Recognition of a DUF3489 domain-containing protein by a nanobody

Target, a DUF3489 domain-containing protein from Alphaproteobacteria: MSQMQKTETKMEPIRSEKIAAPRAGSKQAKLVAMLSRKNGITISKASEALGWQNHTTSATMTGLRKRGYEIERVDRDNKENIYVIRGETNASN

Starting nanobody (VHH): QVQLQESGGGLVQPGGSLTLSCAASGYTGRIIAMGWFRQAPGKENEGVAAIHLIVGYTTYADSVKGRFTISRDNAKDTVYLRMNSLKPEDTAIYYCASSRYFEGISIDADYWGQGTQVTVSS

Predicted starting complex, target first:
Amino acid sequence: MSQMQKTETKMEPIRSEKIAAPRAGSKQAKLVAMLSRKNGITISKASEALGWQNHTTSATMTGLRKRGYEIERVDRDNKENIYVIRGETNASN
Amino acid sequence: QVQLQESGGGLVQPGGSLTLSCAASGYTGRIIAMGWFRQAPGKENEGVAAIHLIVGYTTYADSVKGRFTISRDNAKDTVYLRMNSLKPEDTAIYYCASSRYFEGISIDADYWGQGTQVTVSS
């Protein structure tokens, strides 16, 4: 009777809509864009661009991580840490 | 494996319009950016347009601003390049590309499609 309910489409593409995107034009959207650059951004530079205090930026990144954004921290000797979103490639490696 | 499939190329008169599409499939992670590059005979590959798939930000080459629009269909993992006011100079093979980064028009592409020919002539 319900056999067809178990037959779903095979090819589940990774969809941008599975991560709740920030509202267009919002400061969270700007943060995601800055984190998407190859060299990422520091908390200080992101905060300056957004008009936030550093703890607000850090808390916002924590919230983004909980929503599924993969934000990596890159430690640097004697320099502020870099944060970057590492998009996964679509290749199965 | 990642596959990018372009379609929509063809022959069009100057002043005409075409819309290219690129469907992405075969991925298990998240694509950050997709974009279009083109290569005309005897010329280097150039970026045309790029879009951030999560936040929707777009960038364009100066030569196409105001005439081309890149967009995405979140439901189908497809991006489009709407090309208006086409000129003979737009004649090229157009390639779809995807990237794990978004740096504007100069995306560091991880994967490329096979290309689709656009010819603008009388």

The site combines a largely nonpolar helical face of the target (A29, V32, A33, S36) with nearby A21, P22 and Y69, a basic pair (R37, K38) and the stretch from I85 onward. In the starting nanobody, CDR2 covers the helix, CDR3 meets S36 and the basic pair, and CDR1 lies against target G87 and E88. Numbering is sequential along each chain and follows no antibody scheme. All structures and binding effects described here are computed, and none is measured. Each mutant is made from and compared with the reference, the best design so far.

1. I107K ranks higher than the starting design and becomes the reference. Neither side chain at this CDR3 position holds a steady contact with the target, so any benefit is presumably indirect. Elsewhere, binder H52 settles against target S36 and binder R100 gains a backbone hydrogen bond with target G87, while binder E103 loses its packing against target K38.

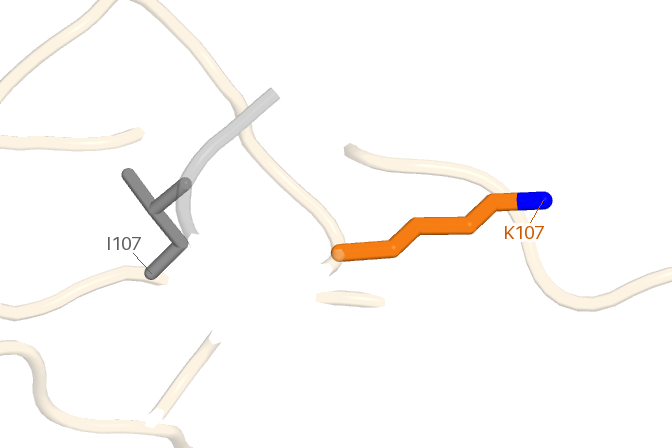
I107K, with the old binder laid onto the new pose, the old side chain gray and the new one orange; target residues, blue in close-ups, are too distant to appear here. These views use one predicted model apiece and draw its polar contacts as dashes; only those that persist from model to model count as bonds in the text.

2. Y27Q+I32K+L53T+V55Y ranks far lower, and the mutant cannot be placed reliably on the target. In the reference, binder V55 fits against target P22, A29 and V32, and binder I32 rests on target G87; the other two positions make no lasting contact. Tyrosine may crowd the nonpolar patch, and lysine may be costly to bury, but the effects cannot be separated.

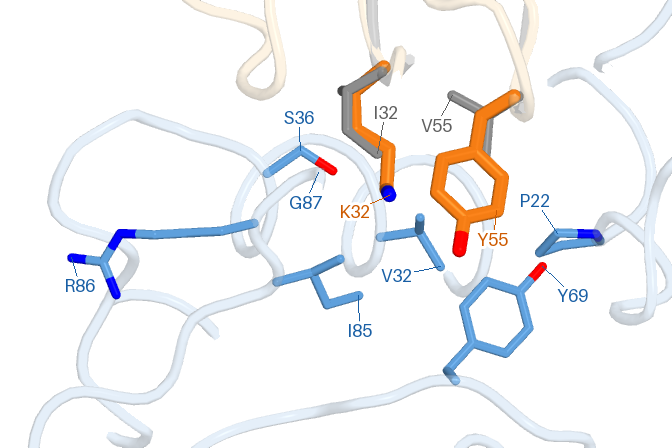
V55Y and I32K laid onto the reference pose, with target P22, V32, S36, Y69 and I85 to G87.

3. The calculation disfavors Y57I+R100K. In CDR2, Y57 covers target A29, K30 and A33 and hydrogen-bonds to the backbone of that lysine, whereas isoleucine only grazes A33. In CDR3, K100 keeps the charge of arginine but loses both its packing and its backbone hydrogen bond with target G87. The pose shifts, and either loss could account for the decline.

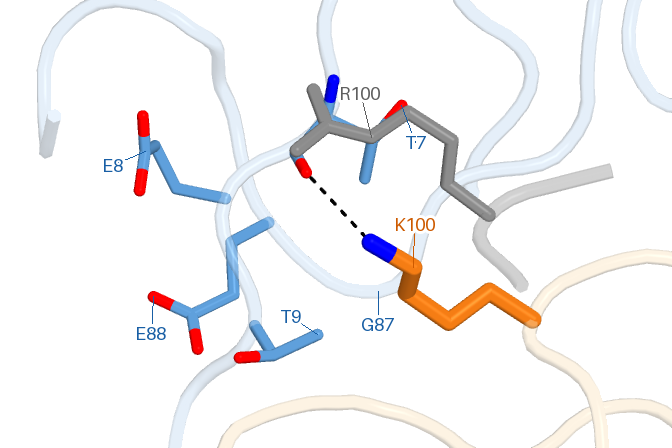
R100K, with target T7, E8, T9, G87 and E88.

4. R30K+I54L+V55I+F102Y is favored, and all four replacements pass into the reference. In a shifted pose, binder L54 extends the contact with target Y69 to I85 and E88, and binder I55 keeps target P22 and V32 while exchanging A29 for A33. Binder K30 forms a salt bridge with target E70 in place of arginine's contacts with target I19 and E88. Binder Y102 preserves the backbone hydrogen bond with target S36. Fuller nonpolar packing by CDR2 may offset the release of target G87 by binder I32 and R100, although no single replacement can be credited.

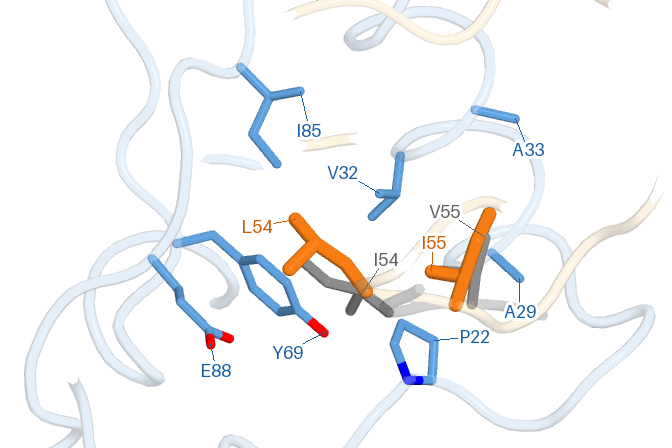
V55I and I54L, with target P22, A29, V32, A33, Y69, I85 and E88.

5. G29R ranks lower. This CDR1 glycine only brushes target R86, G87 and E88, and arginine makes equally faint contact with target M11, G87 and E88, forming no salt bridge. Binder I32 regains target G87 as the pose moves. The contacts do not explain the decline; the loop may depend on the backbone freedom of glycine.

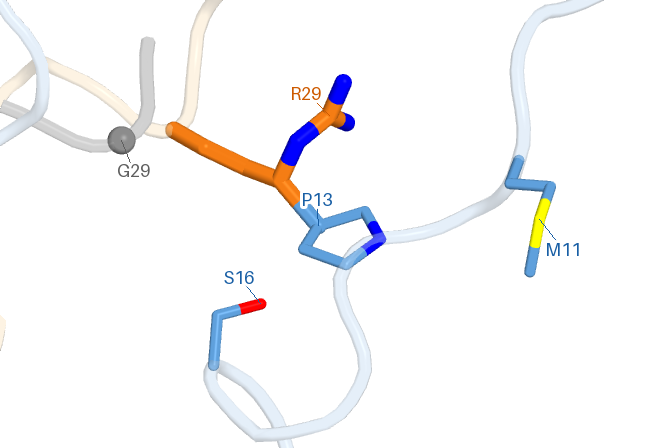
G29R, with target M11, P13 and S16.

6. G29I+Y102L is disfavored. Binder I29 gains packing and hydrogen bonds with target T89, and binder L102 retains the backbone bond with target S36. The pose shifts, however, and binder L54 loses target E88. Added contacts at one position evidently do not ensure a better predicted complex.

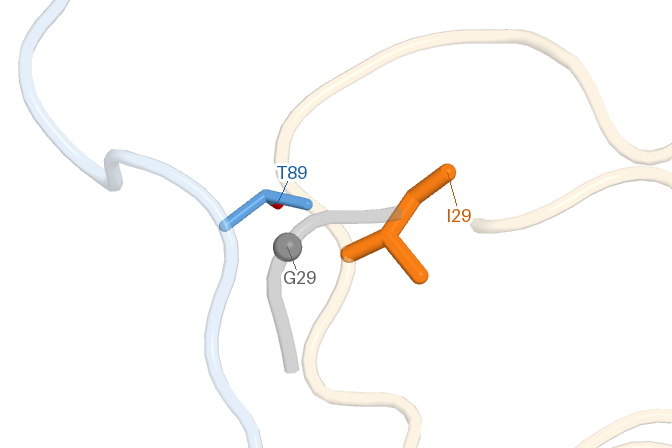
G29I beside target T89, with the old binder laid onto the new pose.

7. G29S+H52F falls far below the reference and yields no dependable pose. In CDR2, H52 both lies against target S36 and hydrogen-bonds to it. Phenylalanine supplies a ring but no donor or acceptor, which probably leaves the serine without a partner. Replacing the lightly engaged binder G29 may also contribute.

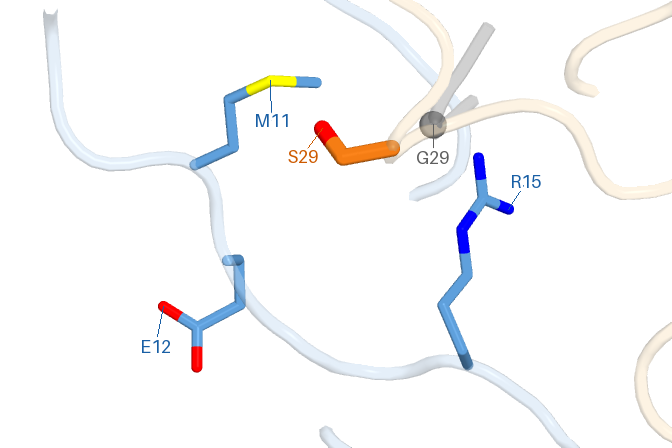
G29S, with target M11, E12 and R15.

8. The calculation strongly disfavors I32L+L54R+Y101F+Y102F. Where binder L54 sits firmly against target Y69, I85 and E88, arginine only skims the surface, suggesting that a charged side chain suits this spot poorly. Binder F101 keeps target R37 and K38. Binder L32 and F102 gain packing against target S36 as binder H52 loses it, so the rearrangement extends well beyond position 54.

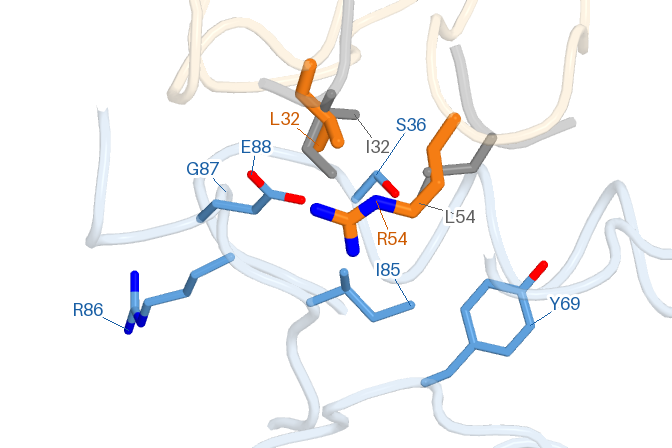
L54R and I32L, with target S36, Y69 and I85 to E88.

9. Y102L alone ranks lower. The hydrogen bond with target S36 survives, since it joins two backbones, but the pose shifts and binder L54 parts from target E88. The tyrosine side chain may help to set the shape of CDR3. The same changes appear in mutant 6, whose decline therefore need not come from G29I.

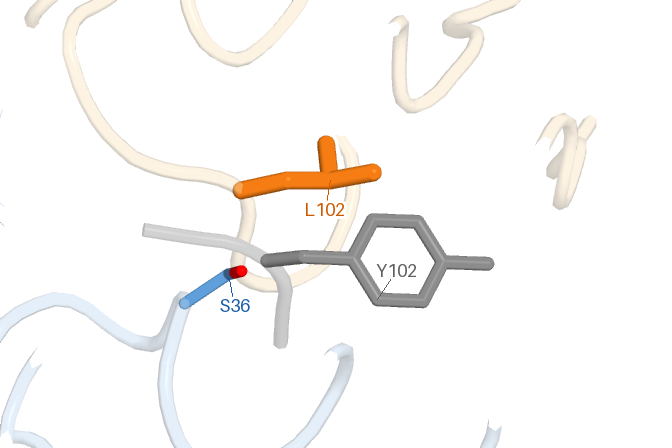
Y102L beside target S36.

10. I55V+Y101M+Y102L+E103L ranks far lower, with no trustworthy placement on the target. In the reference, binder Y101 lies along target R37 and K38, and binder E103 touches R37 and hydrogen-bonds to the K38 backbone. Methionine lacks the flat ring, and leucine cannot replace a carboxylate as an acceptor. These losses may compound the cost of Y102L and of a smaller residue 55 facing the target helix.

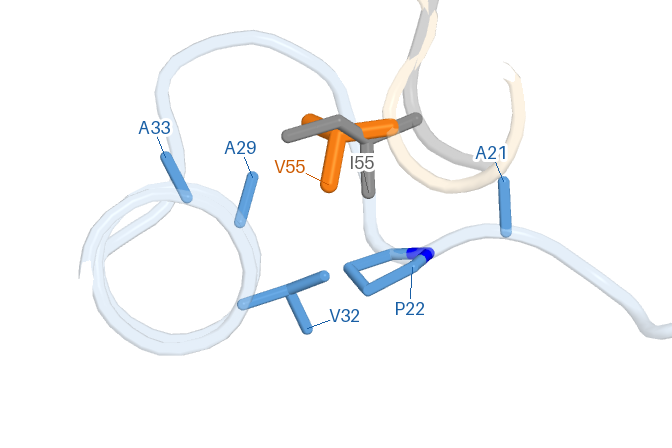
I55V laid onto the reference pose, with target A21, P22, A29, V32 and A33.

11. L54Y+R100V+Y101E+E103A is strongly disfavored, and its pose is unresolved. Tyrosine may be too bulky for the place of binder L54 beside target Y69 and I85. CDR3 loses both side chains that lie against target R37, along with R100, which only grazes target I85. A new acidic residue at binder position 101, though complementary in charge to the basic pair, does not rescue the combination.

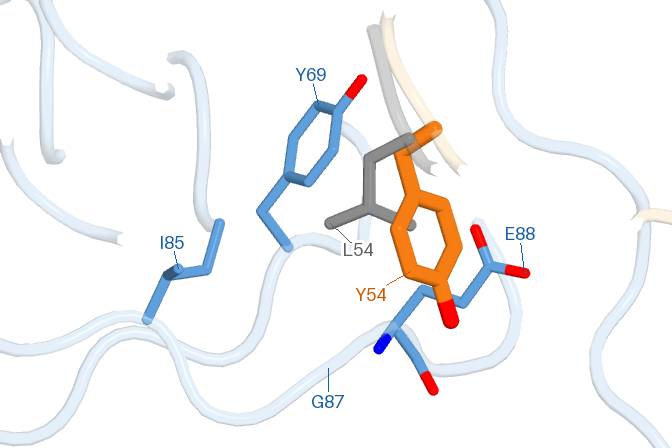
L54Y laid onto the reference pose, with target Y69, I85, G87 and E88.

12. With Y102S, the design ranks far lower. Serine keeps the backbone bond with target S36 and even packs against it, but the nanobody shifts. Binder D108 loses its salt bridge with target K38, binder Y57 leaves target A33, and binder L54 trades target E88 for V32. Since serine costs more than leucine, bulk at position 102 seems to support contacts elsewhere.

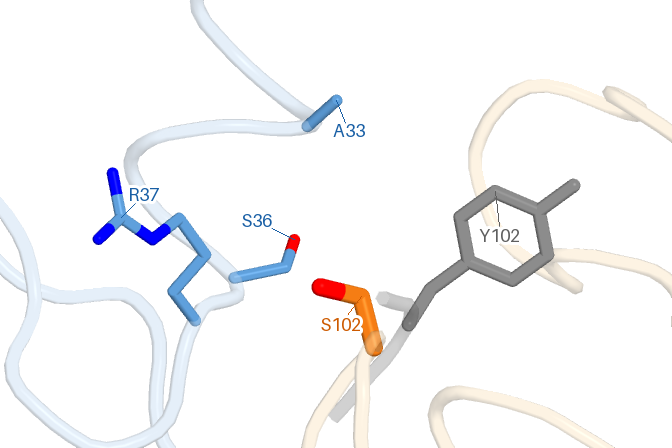
Y102S with target A33, S36 and R37, the old binder laid onto the new pose.

13. L54F+Y57D+Y101R+Y102L is heavily disfavored and gives no reliable complex. Judged from the reference, binder D57 would bring a charge to nonpolar target A29 and A33, and binder R101 would face the like charges of target R37 and K38. Both are plausible liabilities, alongside a larger residue 54 against target Y69 and the already unfavorable Y102L.

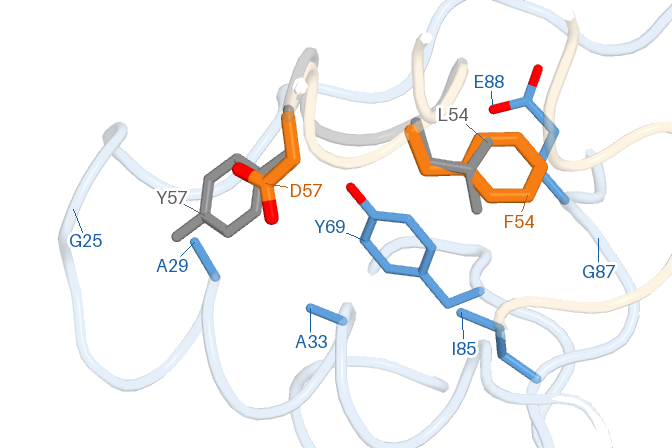
L54F and Y57D laid onto the reference pose, with target residues including A29, A33, Y69 and I85.

14. K30G+Y102S ranks below the reference. Glycine removes the salt bridge with target E70 and only brushes target G87 and E88. Binder S102 keeps its backbone bond, while binder L54 and Y57 again lose target E88 and A33, respectively. The decline is milder than with Y102S alone, perhaps because binder D108 stays paired with target K38, and it suggests that the bridge to E70 is dispensable.

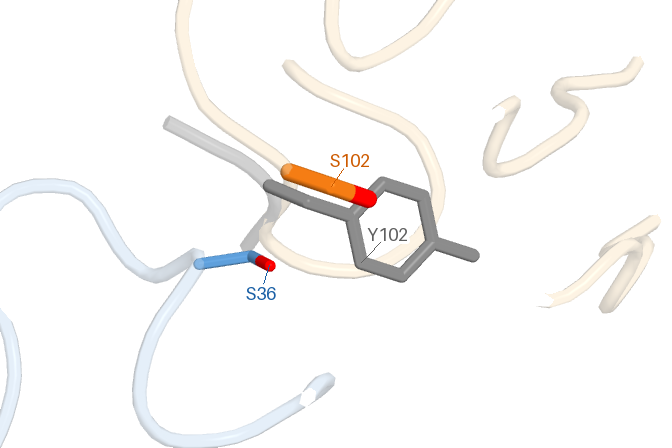
Y102S beside target S36.

15. Y101W+E103R ranks far lower, and no pose emerges with confidence. Both replaced residues lie against the target's basic pair. Arginine reverses the charge beside target R37 and removes the acceptor for the target K38 backbone, while tryptophan demands more room than tyrosine. Repulsion is a reasonable explanation, but crowding cannot be excluded.

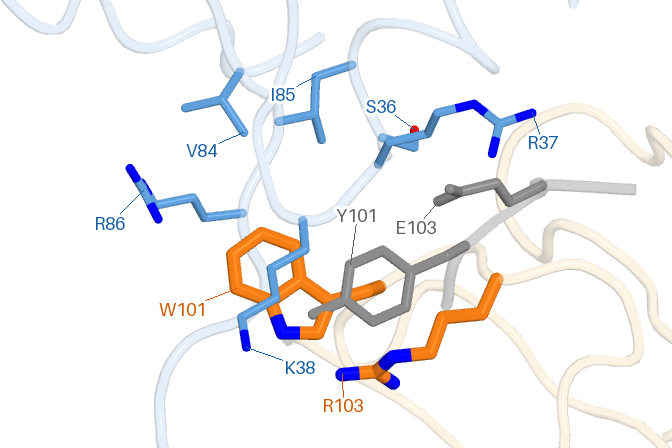
Y101W and E103R, with target S36 to K38 and V84 to R86.

16. The calculation favors K30M+I55L, which becomes the reference. Binder M30 gives up the salt bridge with target E70, rests on target I19 and forms a backbone hydrogen bond with target E88. Binder L55 spans target P22, A29, V32 and A33 together. In the adjusted pose, binder I31, I32 and Y111 gain target E88, I85 and N90, respectively, while binder L54 releases E88 and binder Y57 releases A29. Better nonpolar fit at either replaced position may underlie the gain.

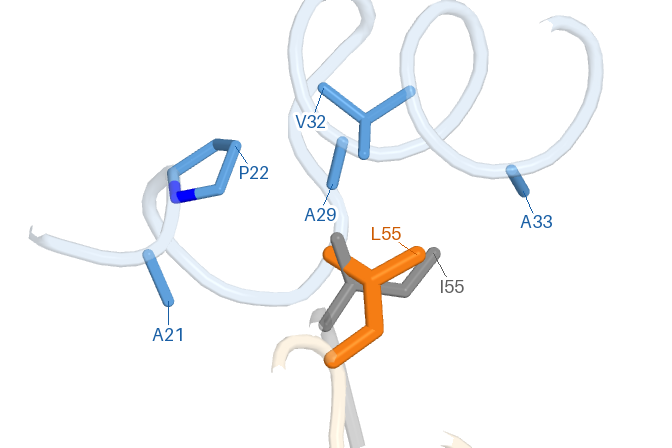
I55L, with target A21, P22, A29, V32 and A33.

17. I32F is disfavored. The CDR1 isoleucine contacts target I85 and G87, whereas phenylalanine keeps I85 but exchanges G87 for target S36. Binder E103 gains packing against target R37, and binder Y111 loses target N90. The larger ring appears to displace the nanobody from a better fit.

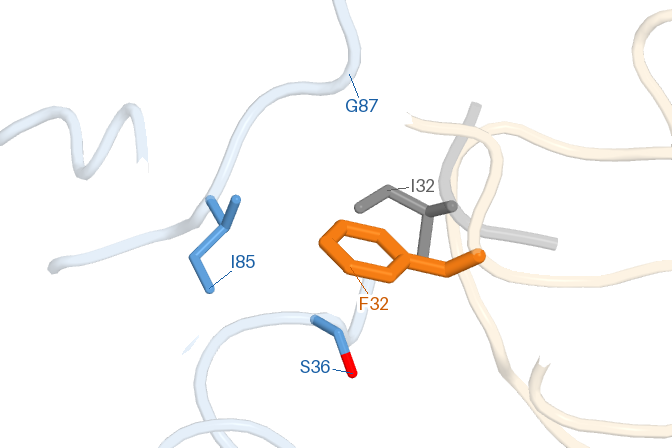
I32F, with target S36, I85 and G87.

18. L55V+Y102F, which restores two starting residues, ranks far lower. Binder V55 holds target P22, A29 and V32 but falls short of A33; binder F102 keeps the backbone bond with target S36. As the pose shifts, binder I31, I32 and Y111 lose the contacts gained in mutant 16. Small changes thus seem to spread across the interface, though the shorter side chain and the missing hydroxyl are not tested apart.

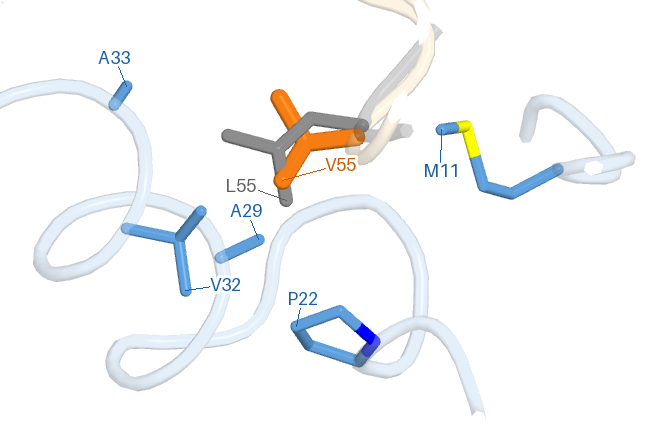
L55V with target M11, P22, A29, V32 and A33, the old binder laid onto the new pose.

The best design overall is mutant 16, which carries R30M+I54L+V55L+F102Y+I107K relative to the start. It ranks far higher than the starting nanobody, and its interface is predicted with moderate confidence.

Final nanobody: QVQLQESGGGLVQPGGSLTLSCAASGYTGMIIAMGWFRQAPGKENEGVAAIHLLLGYTTYADSVKGRFTISRDNAKDTVYLRMNSLKPEDTAIYYCASSRYYEGISKDADYWGQGTQVTVSS

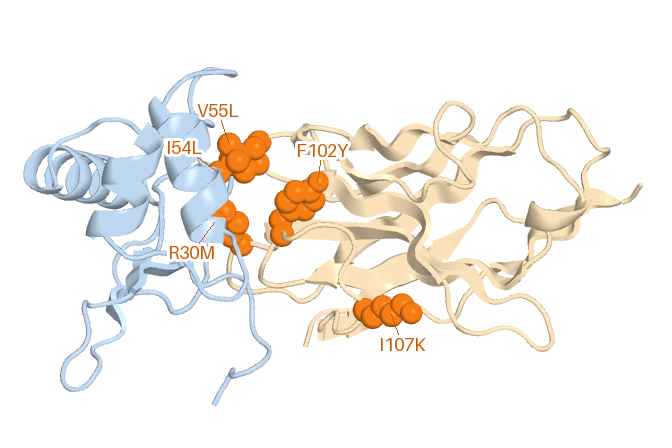
The final complex, with the target pale blue, the binder pale orange and the side chains that differ from the start shown as orange spheres.

Against this target, the predictions favor a CDR2 with medium-sized aliphatic side chains: L54 against target A21 and Y69, and L55 across target P22, A29, V32 and A33. Binder Y57 flanks them on A33, and binder H52 supplies a polar partner for target S36. In CDR1, the favored design keeps G29, sets M30 on target I19 and I32 on target I85 and G87, and holds target E88 through backbone hydrogen bonds.

In CDR3, the predictions favor Y101 along target R37 and K38, acidic E103 and D108 at K38, and tyrosine at 102, whose backbone pairs with target S36. Binder K107 is favored without a direct contact. The clearest things to avoid, each tested alone, are leucine or serine at binder position 102, arginine at 29 and phenylalanine at 32. Combined replacements also argue, less directly, against charged or aromatic residues at 54, tyrosine at 55, loss of the ring at 57 or the hydrogen bond at 52, and positive charge facing the target's basic pair.